User: Which surface of this phage tail protein does the binder cover?

Target: MSKLSALQGKSKTYNIGGIDLELKPLTVEEMELFSIDTDASAAEQMESSKKLIAKVLKNSVPDATDEEISSVSLEHLAPLMEAIMELHKMSEGDNKMQKVKDVIAARTTQEKSN

Starting binder: SAERLRKIREEQERIKEEIRRERREEIERARAALGPGAEEAVRKIKAKFSLLLRSSFIHYQAALAAEKKREEKEKEEEEENN

The predicted pose of the binder on its target:
């Protein structure tokens, strides 16, 4: 078990909605199962995104029920997705990727500006 | 209001196009660098950008919901003042 966990990348703990969650990264195969075209409908994109988050949560919190996972509010899905991206090191070593990630995150943290 | 909602939707379209462009460029670089051996790197690139796309969609939906909630609060305050 310990040898294989080194190949799967390291888990990390994130505070989401006041709860500390230890999250395990997905494999490339798992991420590919949830791939979807940018041209998919909004409903299909949301469903695929929820399925990916649910897979991470099921792997990371194995005693969570499907009902608990499916009831996670949209307010918490955004910071969960940010944690999942950080866990998979999506922005390391690539300034263009980090800029896109920062633009995405800023959409949900708009403080007024003047 | 409708203007702010429209800007949120337009920003999402800009982000999707930027993701498509960056993905294409990164795949092209991988194939140029690795030639016939690039397919594993391409799979990883596609998985990476698919995750980024999902994040953009979740944040887009959260931004829409927050704006609609703000509009509802503003209407309630105006009705109480009238």
């Amino acid at each position: 078990m310990s040898k294989l966990s080194a190949l799967q990348g390291k888990s990390k703990t994130y505070n989401i909605g006041g709860i500390d969650l230890e999250l395990k990264p997905l494999t490339v195969e798992e991420m590919e199962l949830f791939s979807i075209d940018t041209d998919a409908s909004a409903a299909e994109q949301m469903e695929s995104s929820k399925k990916l988050i649910a897979k991470v949560l099921k792997n990371s919190v194995p005693d969570a029920t499907d009902e608990e996972i499916s009831s996670v509010s949209l307010e918490h899905l955004a910071p969960l997705m940010e944690a999942i991206m950080e866990l998979h090191k999506m922005s390391e070593g690539d300034n263009k990727m980090q800029k896109v990630k920062d633009v995405i995150a800023a959409r949900t943290t708009q403080e007024k500006s003047n | 209001s409708a203007e702010r909602l429209r800007k949120i939707r337009e920003e999402q379209e800009r982000i999707k196009e930027e993701i498509r462009r960056e993905r294409r460029e990164e795949i092209e670089r991988a194939r140029a660098a690795l030639g016939p051996g690039a397919e594993e790197a391409v799979r990883k690139i596609k998985a990476k950008f698919s995750l980024l796309l999902r994040s953009s969609f979740i944040h887009y939906q959260a931004a829409l919901a927050a704006e609609k909630k703000r509009e509802e609060k503003e209407k309630e305050e105006e009705e109480e003042n009238n």

Expert: A largely helical face rich in methionine and other nonpolar residues. The binder's second helix lies across target Met31, Met46, Leu52, Met81 and Met85, while its first helix runs past target Lys96, Val103, Ile104 and Arg107. All structures and binding outcomes here are computed, not measured.

User: Binder Arg54 hydrogen-bonds to target Ser48 and the Phe34 backbone, and rests against Phe34, Ser49 and Leu52. Is Arg54Val predicted to be affinity-enhancing, affinity-reducing or affinity-neutral?

Expert: Affinity-enhancing, in the model, so this variant becomes the current lead. Valine gives up the hydrogen bonds, keeps target Ser49 and Leu52, and adds Met81. A compact nonpolar side chain probably suits this greasy pocket better than a long, charged one.

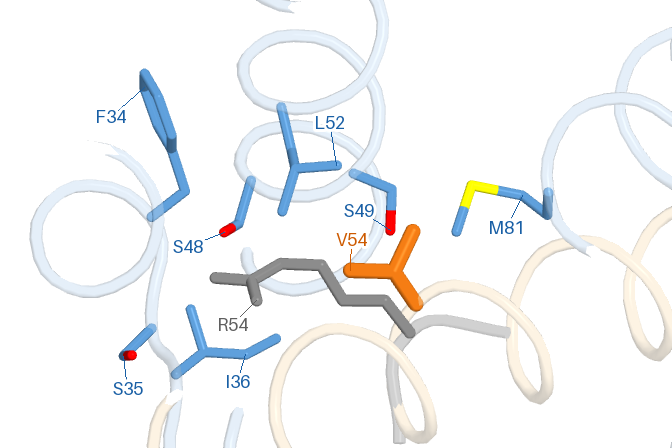
Arg54Val near target Phe34, Ser49, Leu52 and Met81, with the old side chain gray, the new one orange and target residues blue. Each close-up shows one of several predicted models, with close polar atoms joined by dashes; the text follows the consensus of the predictions, so the two can differ.

User: Binder Val54 now fills that pocket, and Gln61 touches target Met46 and Leu74. Is Val54Ile/Gln61Arg better, worse or the same as the current lead?

Expert: About the same in predicted binding, so the lead stays. Isoleucine adds target Ser48, arginine keeps glutamine's partners, and binder His59 loses its hydrogen bond to target Glu82. The pocket seems to have room for another carbon.

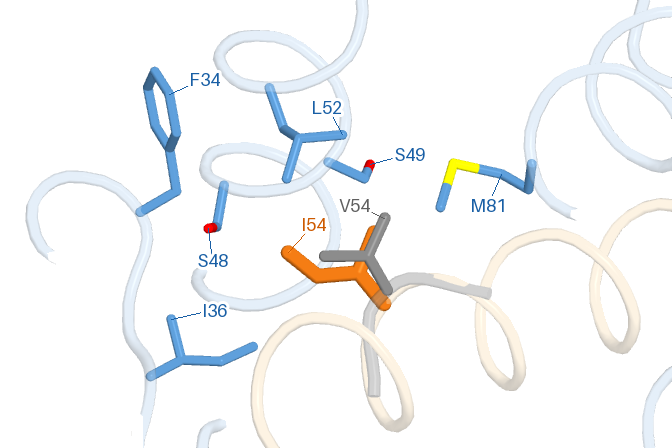
Val54Ile among target Ser48, Ser49, Leu52 and Met81.

User: Binder Arg23 has no stable target contact, while Ser50 touches and hydrogen-bonds to target Ser35. Is it true that Arg23Lys/Ser50Thr leaves binding unaffected?

Expert: No, predicted binding rises, and both swaps enter the lead. Lysine also stays clear of the target, and threonine keeps the same interactions with Ser35. The contacts don't explain the gain, and neither swap can be credited alone.

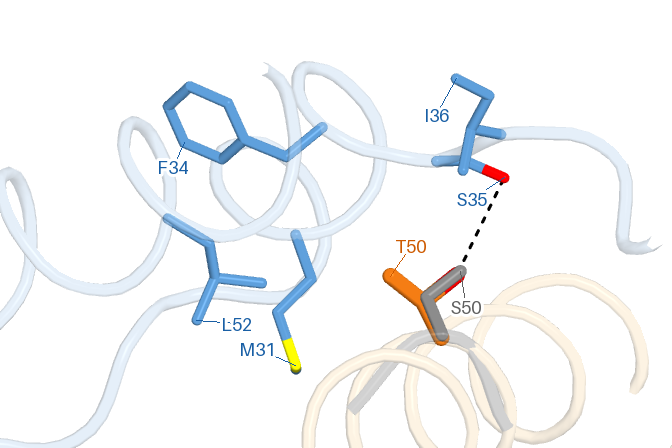
Ser50Thr near target Phe34, Ser35 and Ile36.

User: Binder Val42 makes no lasting contact with the target. Is the effect of Val42Ile on affinity positive, negative or null?

Expert: Essentially null, as modelled, and the lead is unchanged. Isoleucine doesn't reach the target either, so its extra carbon presumably adds nothing to the interface.

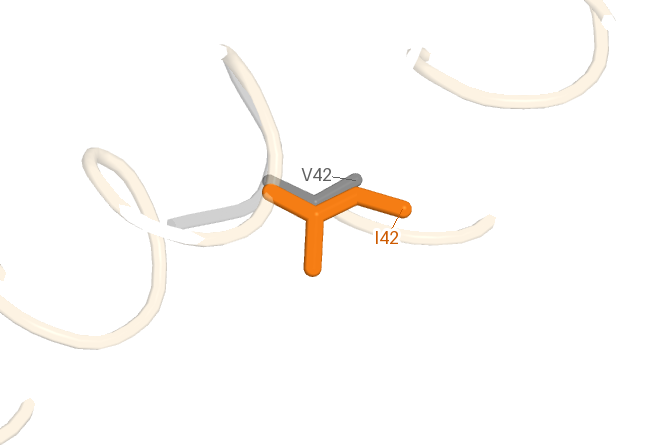
Val42Ile, with no target residue close enough to draw.

User: Binder Lys16 and Arg20 hydrogen-bond to target Thr38. Arg20 and Glu25 form salt bridges with target Asp39 and Lys96, respectively, and Lys48 lies against target Met90 and Met97. Is the binder improved by Lys16Leu/Arg20Tyr/Glu25Gln/Lys48Met?

Expert: It appears not; predicted binding worsens, and the swaps are dropped. Leu16 and Gln25 lose touch with the target, Tyr20 merely leans on Thr38, and Met48 trades Met97 for His88. Losing the hydrogen bonds and salt bridges is a plausible cause, though no single swap can be blamed.

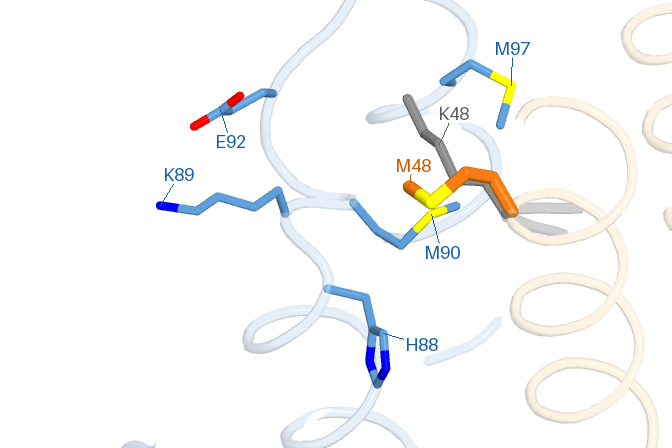
Lys48Met near target His88, Met90 and Met97.

User: Binder Ser55 touches target Met81 and Met85, and Phe57 touches target Ala42, Gln45 and Met46. Binder Ile58 meets target Ile53, Leu77, Ala78 and Met81, while Ala62 only grazes target Leu74 and Thr108. How would you categorise Ser55Tyr/Phe57Asn/Ile58Val/Ala62Leu?

Expert: As affinity-enhancing in the prediction, making this the current lead. Tyr55 keeps both methionines, extends to target Lys101, Ile104 and Ala105, and hydrogen-bonds to Glu82. Asn57 touches target Gln45 and hydrogen-bonds to Ser49. Val58 sits against target Met46, Leu77 and Ala78, and Leu62 settles onto Leu74, Glu75 and Thr108. Fuller packing and new hydrogen bonds probably help, but this variant cannot apportion the credit.

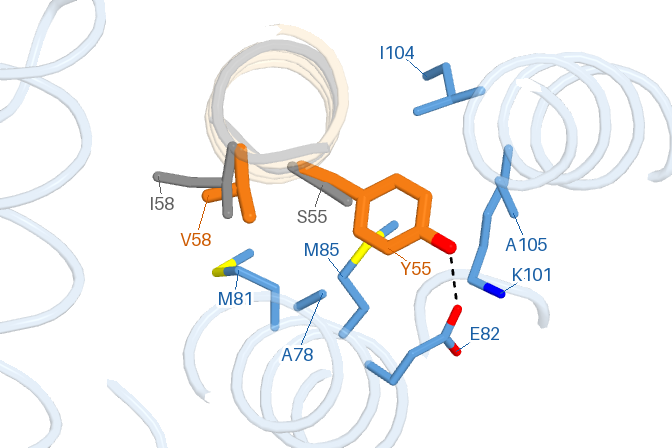
Ile58Val and Ser55Tyr beside target Ala78, Met81, Glu82, Met85 and Ile104.

User: Binder Lys48 lies along target Met90 and Met97, and Ser56 touches target Ile104. Is Lys48Trp/Ser56Val better, worse or the same?

Expert: Worse, by prediction, so the lead stands. Tryptophan keeps only Met97, and valine just brushes target Val100 and Ile104. Binder Ile8 and Gln12 lose their hydrogen bonds to target Arg107, although Glu11 gains a salt bridge to it. The extra bulk may shift how the first helix sits.

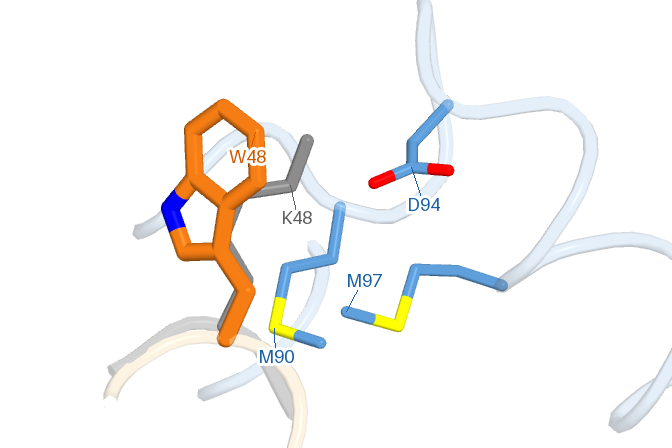
Lys48Trp near target Met90, Asp94 and Met97.

User: Binder Ala65 only skims target Leu74. Would Ala65Gly leave binding unaffected?

Expert: Yes, essentially unaffected in the model, and the lead keeps alanine. Glycine loses that faint contact, which probably contributes little.

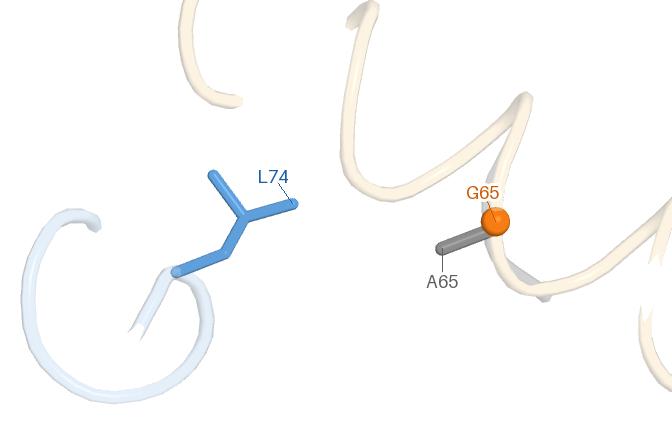
Ala65Gly beside target Leu74.

User: Binder Ala47 rests on target Met31. Is the effect of Ala47Val positive, negative or null?

Expert: The computed effect is about null, so it isn't kept. Valine reaches target Val28 and Glu32 as well as Met31. Touching more residues need not help, perhaps because this spot is at the rim of the interface.

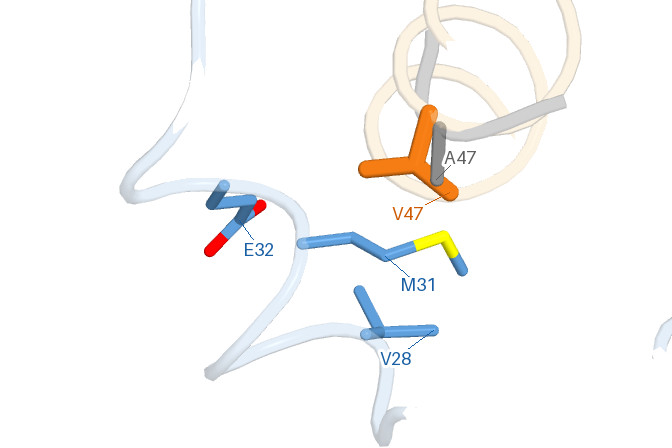
Ala47Val against target Val28, Met31 and Glu32.

User: Binder Glu22 touches target Lys96, and Phe49 touches target Met97. Binder Asn57 meets target Gln45 and Ser49, and Leu62 covers target Leu74, Glu75 and Thr108. Does Glu22Leu/Phe49Leu/Asn57Asp/Leu62Ala improve the binder?

Expert: It appears not; modelled binding weakens, and the lead holds. Leu22 adds target Met97, but Leu49 scarcely reaches it, and Ala62 only grazes Leu74 and Thr108. Asp57 keeps the hydrogen bond to Ser49 while bringing a charge into the interface. Thinner packing, that charge or both could be responsible.

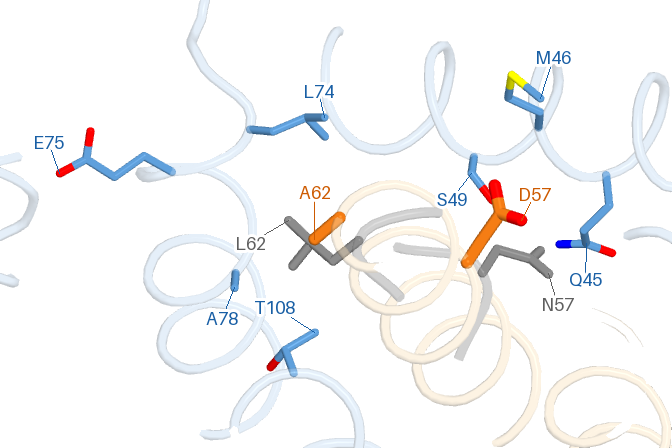
Asn57Asp and Leu62Ala near target Gln45, Ser49, Leu74, Glu75 and Thr108.

User: Take binder Glu22, against target Lys96, by itself. Is Glu22Leu affinity-enhancing, affinity-reducing or affinity-neutral?

Expert: Predicted to be affinity-neutral, leaving the lead as it is. Leucine touches target Lys96 and Val100. This suggests that the previous variant's decline involves its other swaps.

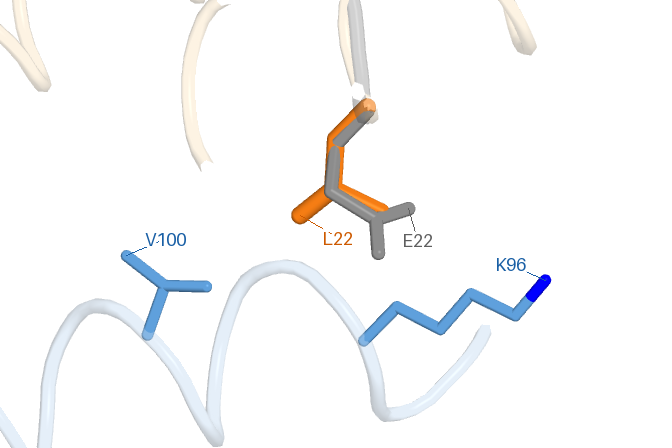
Glu22Leu beside target Lys96 and Val100.

User: Binder Val54 contacts target Ser49, Leu52, Ile53 and Met81, and Leu62 contacts target Leu74, Glu75 and Thr108. How does Val54Phe/Leu62Asn compare with the current lead?

Expert: It is predicted to bind worse and is set aside. Phenylalanine spreads to target Phe34, Ile36 and Ser48, while asparagine makes only glancing contacts. The binder's first helix also loses several interactions with target Arg107. The ring may crowd its pocket, or the loss of leucine's packing may be the cost; the pair doesn't separate these.

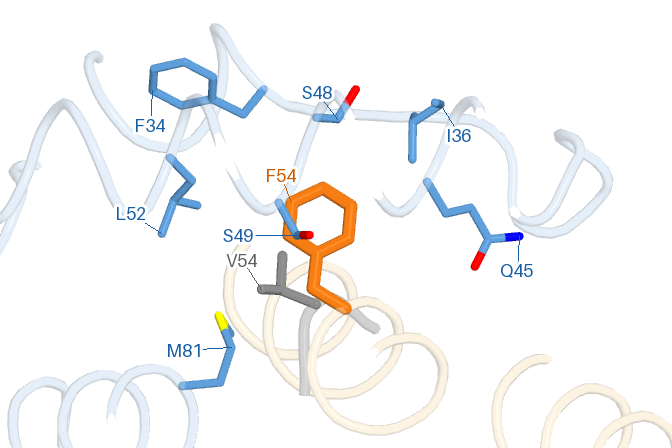
Val54Phe among target Phe34, Ile36, Ser49, Leu52 and Met81.

User: Binder Tyr60 leans on target Ala42. Is it true that Tyr60Phe leaves binding unaffected?

Expert: Yes, predicted binding hardly moves, and tyrosine stays. Phenylalanine keeps Ala42 and also touches target Arg107, so the hydroxyl seems dispensable.

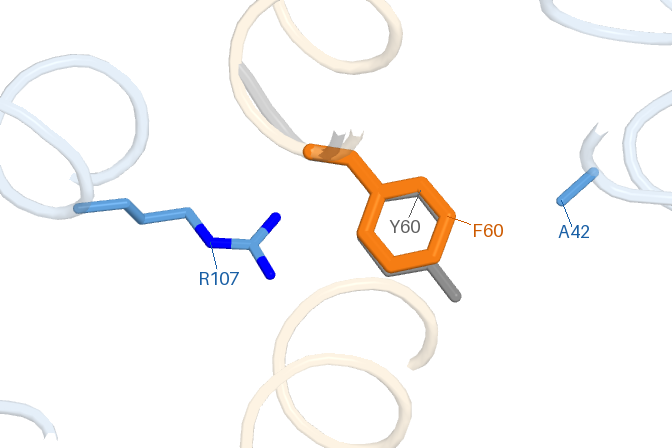
Tyr60Phe with target Ala42 and Arg107.

User: Binder Glu26 sits near the like-charged target Asp94. Is the effect of Glu26Met positive, negative or null?

Expert: Roughly null in the model, so it isn't adopted. Methionine removes the repulsion and touches target Met97, and binder Arg29 gains a salt bridge to Asp94. These look favorable, but water may screen such charges enough that they matter little.

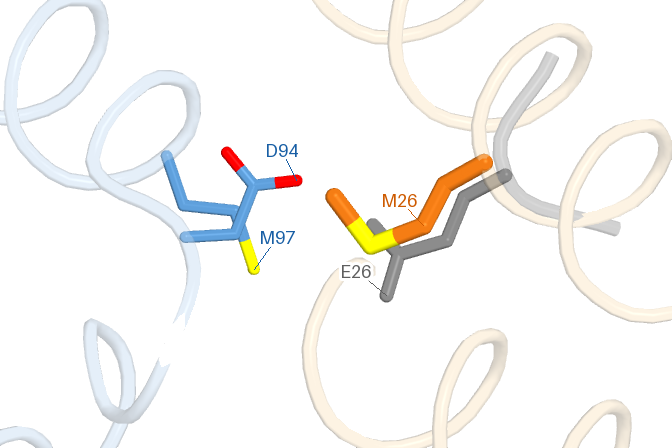
Glu26Met near target Asp94 and Met97.

User: Binder Leu51 nestles against target Met31, Leu52, His88 and Met90. The binder's own Leu52 meets target Val100, Lys101 and Ile104. Is the binder improved by Leu51His/Leu52Lys?

Expert: It appears not; predicted binding is far worse, and the lead keeps both leucines. The model can no longer place the binder reliably, so no new contacts can be described. Polar or charged groups are probably costly to bury on this mostly nonpolar surface, though either swap could dominate.

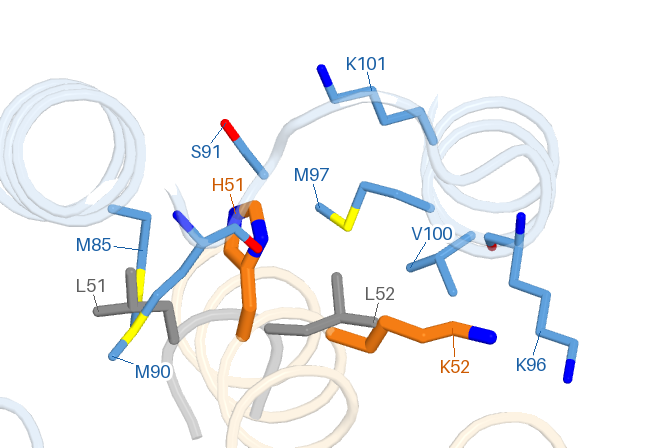
Leu51His and Leu52Lys near target Met85, Met90, Met97 and Val100.

User: Binder Glu22 touches target Lys96, and binder Leu52 touches target Val100, Lys101 and Ile104. Binder Leu53 lies on target Ile36 and Thr38, and Ala65 skims target Leu74. Which category fits Glu22Lys/Leu52Phe/Leu53Phe/Ala65Leu?

Expert: Affinity-neutral, as computed, so the lead remains. Phe52 shifts to target Met85, Met90 and Met97, and Phe53 keeps leucine's partners. Lys22 adds target Met97 and Val100, while Leu65 presses more fully on Leu74. Binder positions 52 and 53 seem to accept larger nonpolar groups, although gains and losses could be cancelling.

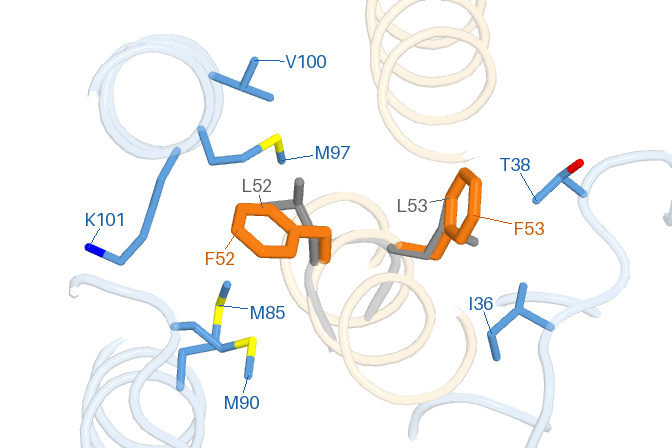
Leu52Phe and Leu53Phe near target Ile36, Thr38, Met85, Met90 and Met97.

User: Binder Ser56 touches target Ile104. Is Ser56Ala better, worse or the same?

Expert: Much the same in predicted binding, and serine stays. Alanine keeps the Ile104 contact, so small size may matter more here than the hydroxyl.

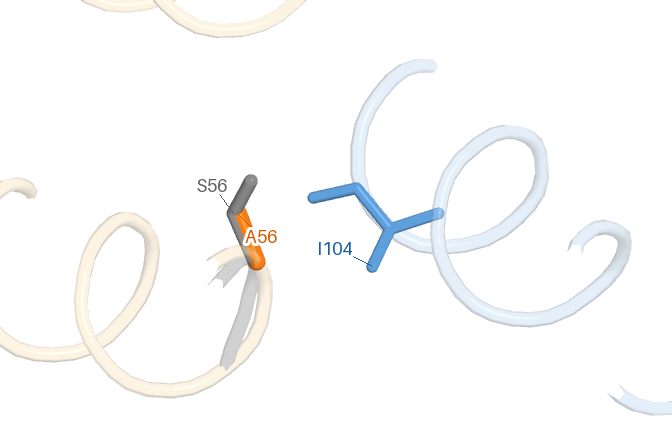
Ser56Ala against target Ile104.

User: Binder Glu22 rests against target Lys96. Would Glu22Ser leave binding unaffected?

Expert: Yes, the prediction is essentially unchanged, as is the lead. Serine hardly reaches target Lys96 or Val100. Since leucine is also tolerated, this position probably contributes little.

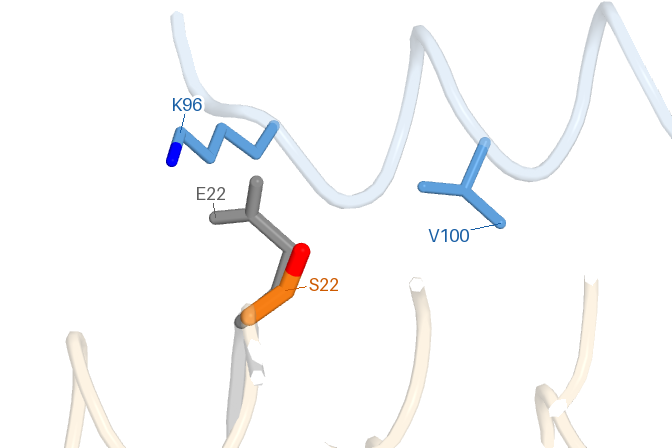
Glu22Ser near target Lys96 and Val100.

User: Binder Asn57 touches target Gln45 and hydrogen-bonds to target Ser49. Is the effect of Asn57Phe positive, negative or null?

Expert: Negative, in the model, so asparagine stays. The restored phenylalanine lies against target Gln45 and Met46 but cannot hydrogen-bond to Ser49. This isolated swap supports asparagine in the current lead, probably as a small, neutral partner for the serine. The bond alone may not suffice, since the aspartate variant keeps it yet fares worse, albeit with other swaps.

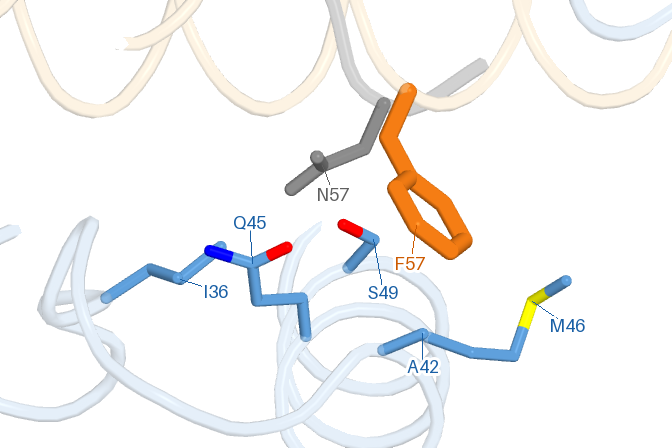
Asn57Phe near target Gln45, Met46 and Ser49.

User: Which design is best overall?

Expert: The current lead, carrying Arg23Lys/Ser50Thr/Arg54Val/Ser55Tyr/Phe57Asn/Ile58Val/Ala62Leu. It is predicted to bind far better than the starting binder, with a confidently modelled interface.

Final binder: SAERLRKIREEQERIKEEIRREKREEIERARAALGPGAEEAVRKIKAKFTLLLVYSNVHYQLALAAEKKREEKEKEEEEENN

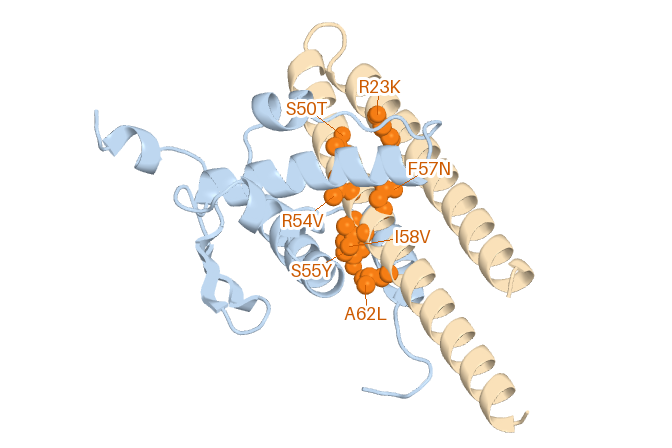
The final complex, with the target pale blue, the binder pale orange and side chains that differ from the start as orange spheres.

User: What does this target want from a binder?

Expert: The predictions favor a largely nonpolar second helix with well-placed hydrogen bonds. The clearest single preferences are at binder position 54, where a compact nonpolar side chain meets target Leu52 and Met81, and 57, where asparagine pairs with target Ser49. Binder positions 51 and 52 appear to need hydrophobic side chains. Binder Tyr55, spanning target Met81 to Ile104 and bonding to Glu82, Val58 against target Leu77, and Leu62 over target Leu74 are supported as part of a group, as are Lys23 and Thr50 together.

The models also favor keeping binder Lys48, a small residue at 56, and the first helix's polar contacts with target Thr38 and Arg107, though that evidence comes from combined swaps. Binder positions 22, 26, 42, 47, 60 and 65 tolerate the replacements tried with no predicted gain.

They argue most strongly against making binder positions 51 and 52 polar together. Arginine at 54 and phenylalanine at 57 are also disfavored, as, less certainly, are a ring at 54 and a small or polar residue at 62.